# Side-chain swaps in a minibinder against bacterial cytochrome c

Target, bacterial cytochrome c: MTMISRVGLFVILNLHAVAHAQSSGPAPDAGAGKRRAAVCFACHNANGVAVIPGVPNLAGQRSEYLESALRAYRDGQGRQNVIMNSMAKPLSDSDIVNIAAYFSVQQR

Starting binder: SMLDQFMAFLKFLKEPAKQNPKLARQMAKGFLKVLKDIGVDTKKLGDENNVTDATVKRIVKYLTSPAGKAELRRALARA

Backbone model:
Amino acid sequence: MTMISRVGLFVILNLHAVAHAQSSGPAPDAGAGKRRAAVCFACHNANGVAVIPGVPNLAGQRSEYLESALRAYRDGQGRQNVIMNSMAKPLSDSDIVNIAAYFSVQQR
Amino acid sequence: SMLDQFMAFLKFLKEPAKQNPKLARQMAKGFLKVLKDIGVDTKKLGDENNVTDATVKRIVKYLTSPAGKAELRRALARA
């Protein structure tokens, strides 16, 4: 029990740390994302297919990519665009997760 | 808050969009659709099928006023 118990305890502690860190944000809610994304629709459209030149489509992009992009705009890290930085600034972590979930399931 | 995000959008229409009026009109067209969808009365602001520079100015002027901001806040609370 002594040697096996210490190795098992180390594995259990690492599994708890991984599990604890694995869900650092709220569970995705695409419906809440749709409601929160109302202002985004002015430029990206409700279906995530943009028509304004230079405005990217969001429909069907991976949610992890959309989350990373929104966090980068909000925090001013690696993404600089005066409009998108302003739009992302008031977003909470749960807003970002939910908005990303909404657009990721839109069909182009 | 959603109100904060909408107010940030209006700041862009007011200041940065002055240098690119065509972009501002395109954004205002989409914004009028959003305002209608959340229940804001857009008749006094403009028709999304005929957006002019005057339309952009009316949107910014009204929605940054105390009355317009209050209407926007109420519409967002219902949405």

All structures and effects described here are computed predictions rather than measurements, and real binding may differ.

## Mutant 1: F31W

Modeling suggests that, upon F31W, the binder loses much of its affinity. Its Phe31, on helix 2, rests against target Ala42, and with tryptophan there, no reliable complex emerges. The larger ring probably cannot fit. The starting design remains the parent sequence, which changes only when a mutant improves on it.

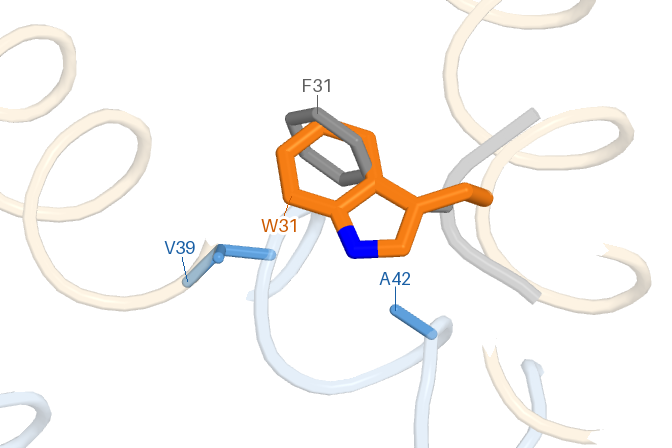
The F31W swap beside target Val39 and Ala42, with the old side chain gray, the new one orange and target residues blue. Throughout, dashed lines are the polar contacts of just the one model drawn; only those that persist from model to model count as bonds in the text.

## Mutant 2: L23I

With L23I, the binder is predicted to bind much as before. Its Leu23, on helix 2, only grazes target Ile52 and Ile83, and isoleucine still brushes Ile52. So marginal a contact seems indifferent to where the side chain branches. Leucine stays.

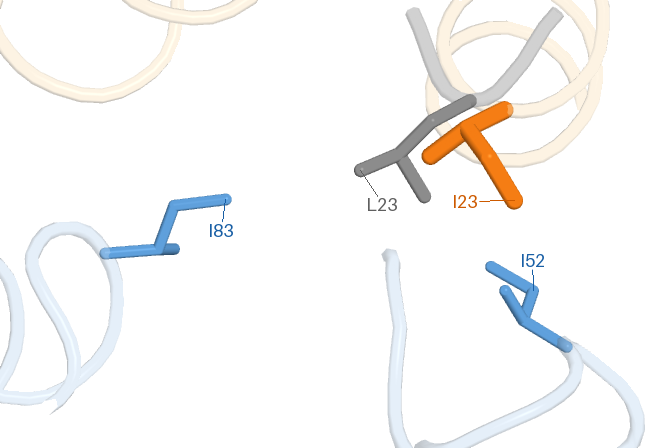
L23I with target Ile52 and Ile83.

## Mutant 3: M2F and V40L

Think of M2F with V40L as a large downgrade to predicted binding. On binder helix 1, Met2 lies against target Arg35 and Arg36, whereas phenylalanine here keeps only Arg36. Binder position 40, in a loop, makes no lasting target contact as either residue. This pair alone cannot tell us which swap is responsible, and neither is kept.

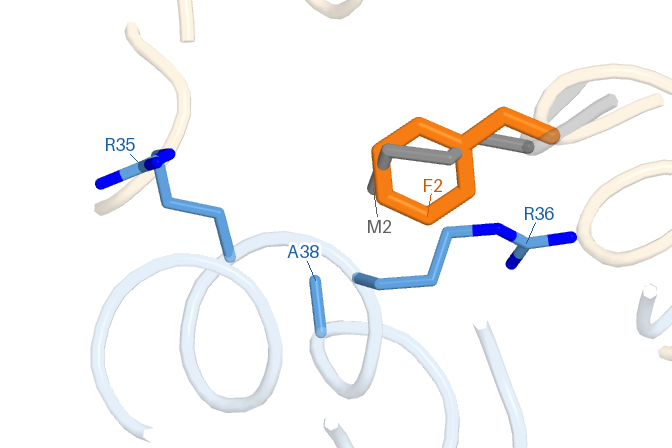
M2F with target Arg35, Arg36 and Ala38.

## Mutant 4: Q5A

Modeling suggests that Q5A costs the binder a great deal of affinity. Its Gln5, on helix 1, hydrogen-bonds to target Arg36 and the Met87 backbone while packing against Val39 and Pro90. Alanine only skims Arg36, Val39 and Pro90. A methyl group cannot hydrogen-bond, which likely explains much of the loss.

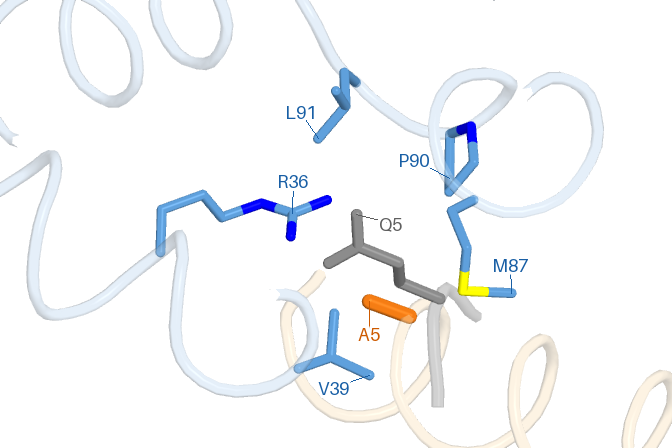
Q5A among target Arg36, Val39, Met87, Pro90 and Leu91.

## Mutant 5: S1D and F9E

With S1D and F9E, the binder is expected to bind far less avidly, and it finds no convincing position on the target. Its terminal Ser1 hardly reaches target Arg36 and Pro90, but its Phe9, on helix 1, nestles against target Val39, Ala42 and Met87. Burying a carboxylate in that nonpolar patch is the likelier problem, although the swaps are not separated.

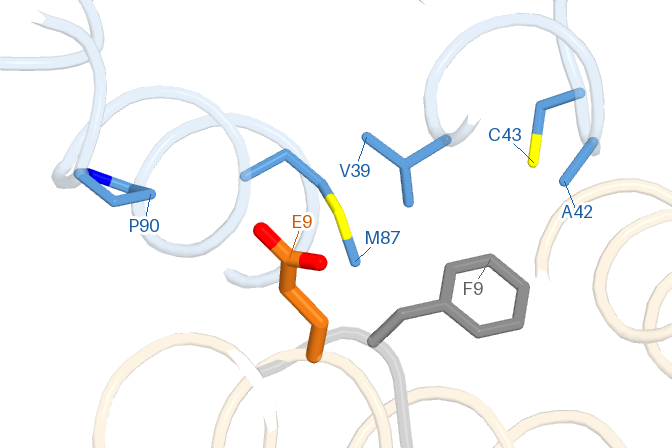
F9E among target Val39, Ala42, Cys43, Met87 and Pro90.

## Mutant 6: S1W and F12W

Think of S1W with F12W as a severe downgrade in the model, leaving no trustworthy complex. In the parent sequence, Phe12 on helix 1 leans on target Val82 and Ile83, while Ser1 sits at the rim. Both swaps add bulk, and either could disturb the fit.

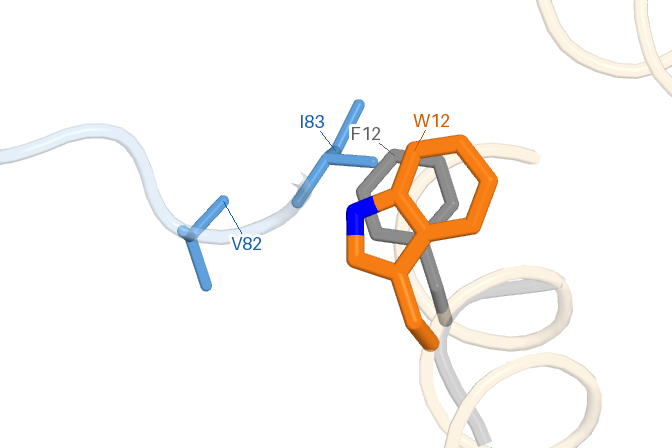
F12W, laid onto the parent's pose, with target Val82 and Ile83.

## Mutant 7: M2D and A8L

Modeling suggests that, upon M2D and A8L, affinity falls sharply. Binder Asp2 trades methionine's packing on target Arg35 and Arg36 for a salt bridge to Arg36. Further along helix 1, Ala8 only brushes target Ser86 and Met87, whereas leucine packs against Pro90. Both new contacts look reasonable, so they do not readily explain the loss.

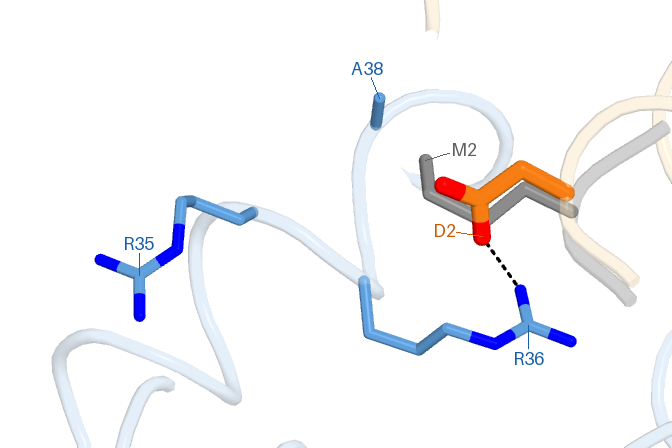
M2D beside target Arg35, Arg36 and Ala38.

## Mutant 8: Q5S

With Q5S, the binder may well bind more avidly, according to the prediction. Serine gives up target Met87 and Pro90 but keeps the Arg36 hydrogen bond and the Val39 contact, and the backbone of binder Ser1 gains its own hydrogen bond to Arg36. Set beside alanine, this suggests that bonding to the arginine matters more than side-chain length. Q5S enters the parent sequence.

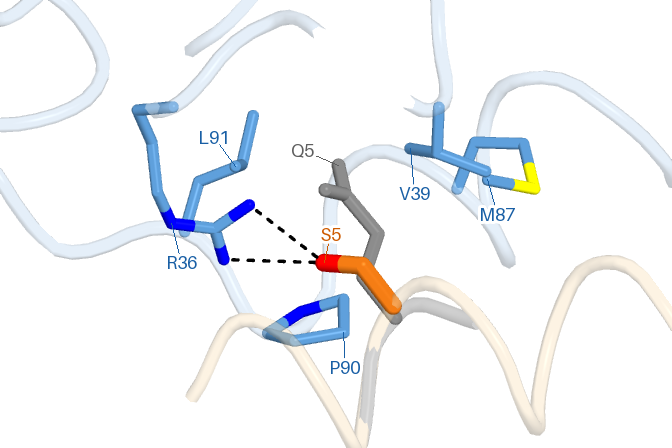
Q5S among target Arg36, Val39, Met87, Pro90 and Leu91.

## Mutant 9: V34I

Think of V34I as a major downgrade to computed binding. In the current parent sequence, Val34 on helix 2 sits against target Ala38, Phe41 and Ala42. Isoleucine keeps these and adds Val39, but binder Phe31 comes off target Ala42. The extra carbon may wedge the helix away, gaining one contact at the expense of a more valuable one.

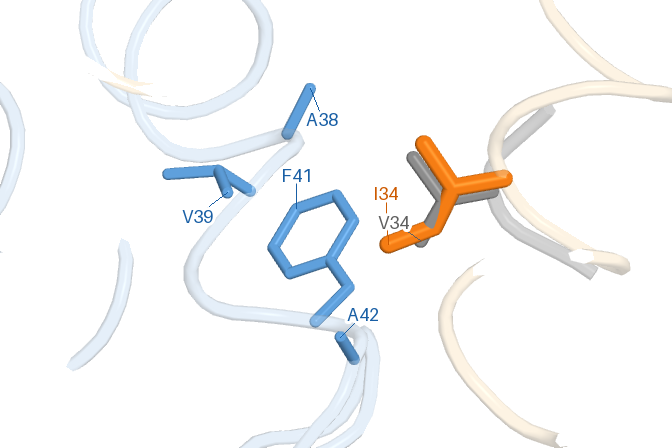
V34I against target Ala38, Val39, Phe41 and Ala42.

## Mutant 10: V34W

Modeling suggests that V34W strips away much of the binder's affinity. Valine's seat on target Ala38, Phe41 and Ala42 gives way to no dependable arrangement at all. Together with isoleucine, this points to a tight size limit, and valine stays.

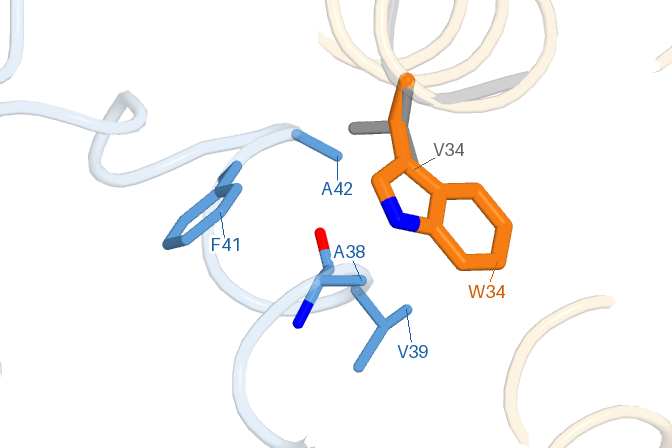
V34W, laid onto the parent's pose, with target Ala38, Val39, Phe41 and Ala42.

## Mutant 11: P16Q and A79Q

With P16Q and A79Q, the binder is predicted to bind more avidly. Its position 16, in helix 1, has no persistent target contact before or after, and its last residue gains only a glancing touch on target Arg35. The contacts therefore explain little. Removing a proline may steady the helix, but neither swap is tested alone. Both join the parent sequence.

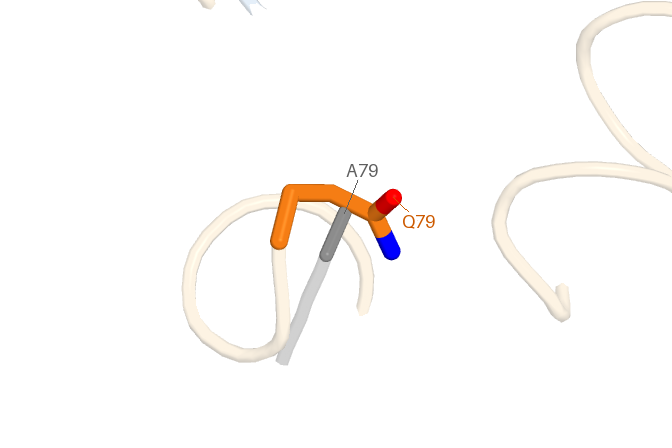
A79Q, with no target residue near enough to be drawn.

## Mutant 12: F12V

Think of F12V as an upgrade to predicted binding. Valine lets go of target Val82 but holds Ile83. Meanwhile, binder Gln16 settles on target Ile83 and binder Met27 on target Cys43, while binder Val34 leaves target Ala38. The smaller side chain seems to let the helices reseat, which would also fit the poor showing of the mutant containing Trp12. F12V is carried forward.

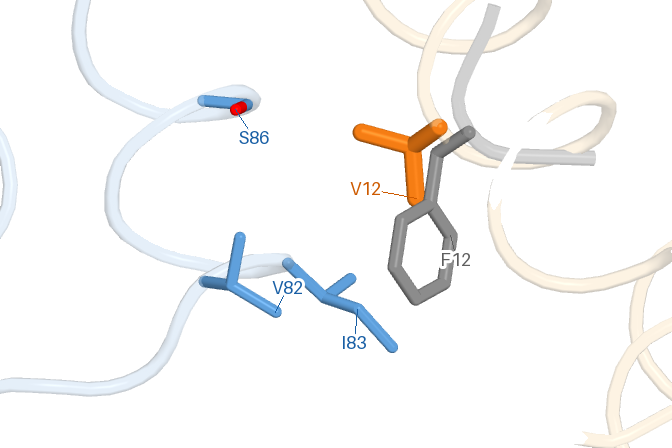
F12V with target Val82, Ile83 and Ser86.

## Mutant 13: Q26R

Modeling suggests that, upon Q26R, the binder retains about the same affinity. Its Gln26, on helix 2, lies against Ile52 in a target loop, and arginine extends to Pro53 as well. The new charge forms no salt bridge, and the added reach apparently buys little. Glutamine stays.

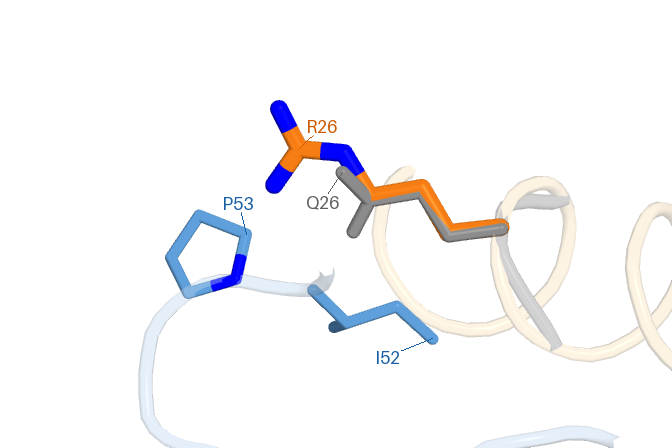
Q26R beside target Ile52 and Pro53.

## Mutant 14: Q26W and G30M

With Q26W and G30M, the binder is expected to bind much less avidly. Tryptophan spreads from target Ile52 onto Val51 and Pro53. One turn along, binder Gly30 scarcely meets target Ala42, whereas methionine presses on Ala42, Asn45 and Val51. Binder Val34 regains target Ala38, but binder Met2 loses target Arg35. Perhaps the combined bulk tilts the binder; neither swap is kept.

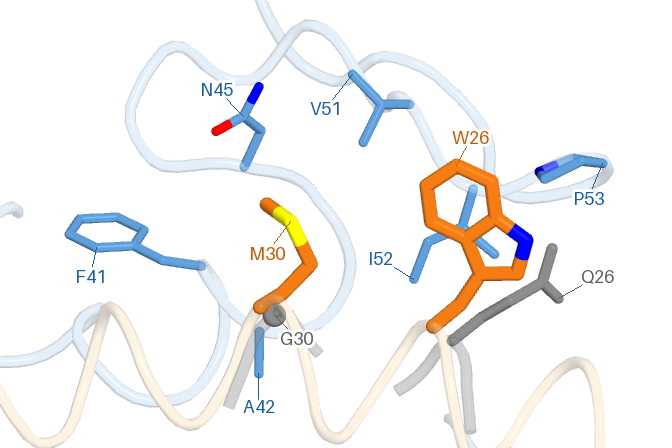
Q26W and G30M with target Phe41, Ala42, Asn45, Val51, Ile52 and Pro53.

## Mutant 15: M2W and M27T

Think of M2W with M27T as a steep downgrade to modelled binding. In the parent sequence, Met2 covers target Arg35 and Arg36, and Met27 on helix 2 meets target Cys43; the mutant cannot be placed with any certainty. Tryptophan may be too bulky, threonine too short, or both.

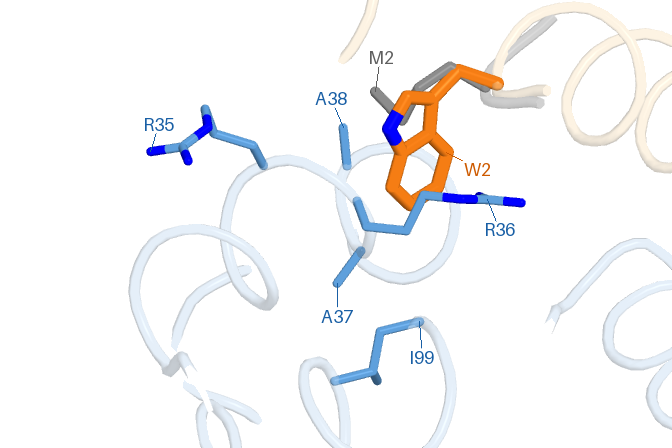
M2W, laid onto the parent's pose, with target Arg35, Arg36, Ala37, Ala38 and Ile99.

## Mutant 16: M2F

Modeling suggests that M2F alone leaves affinity about where it is. Like methionine, phenylalanine packs against both target Arg35 and Arg36, although binder Phe6 slips off target Ala38. This casts suspicion on V40L in mutant 3, but the parent sequence has changed since then, so the comparison is imperfect. Methionine stays.

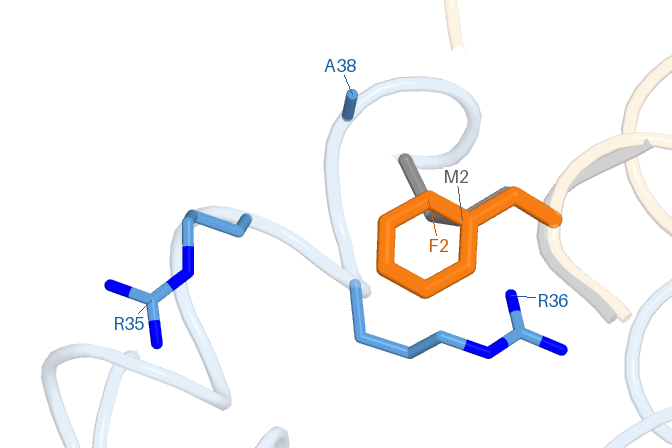
M2F beside target Arg35, Arg36 and Ala38.

## What the target wants from a binder

The best design carries Q5S, F12V, P16Q and A79Q. It is predicted to bind far better than the start, with a confidently modelled interface.

Final binder: SMLDSFMAFLKVLKEQAKQNPKLARQMAKGFLKVLKDIGVDTKKLGDENNVTDATVKRIVKYLTSPAGKAELRRALARQ

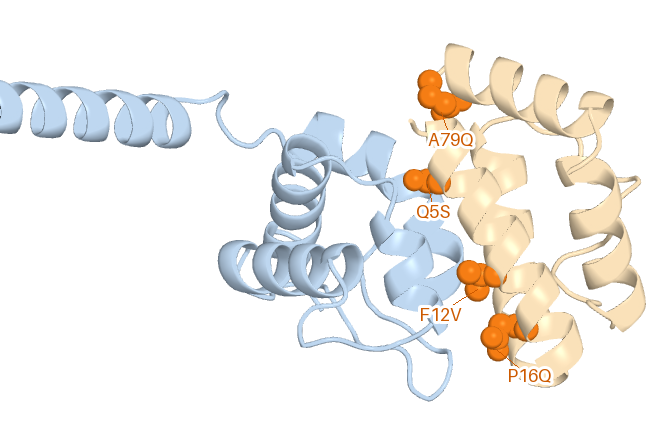
The whole final complex, with the target pale blue, the binder pale orange and the side chains that differ from the start as orange spheres.

The predictions favor a closely fitted nonpolar face against the target helix spanning Ala38 to Cys43. Binder Phe6, Phe9, Met27, Phe31 and Val34 supply it, with Phe9 also reaching target Met87. At the edge, they favor a small hydrogen-bonding serine at binder position 5, joining the Ser1 backbone on target Arg36, and methionine or phenylalanine at position 2, lying along target Arg35 and Arg36. Near target Ile83, valine is preferred to phenylalanine at binder position 12, with Gln16 packing alongside. Binder position 26 accepts glutamine or arginine against target Ile52, and position 23 accepts leucine or isoleucine.

The predictions disfavor extra bulk at binder positions 31 and 34, and alanine at position 5. Paired swaps argue more tentatively against a charge at position 9, a short side chain at 27, and enlarging 26 and 30 together. On this surface, modelled binding depends more on how well the two helices sit than on how much any one side chain touches.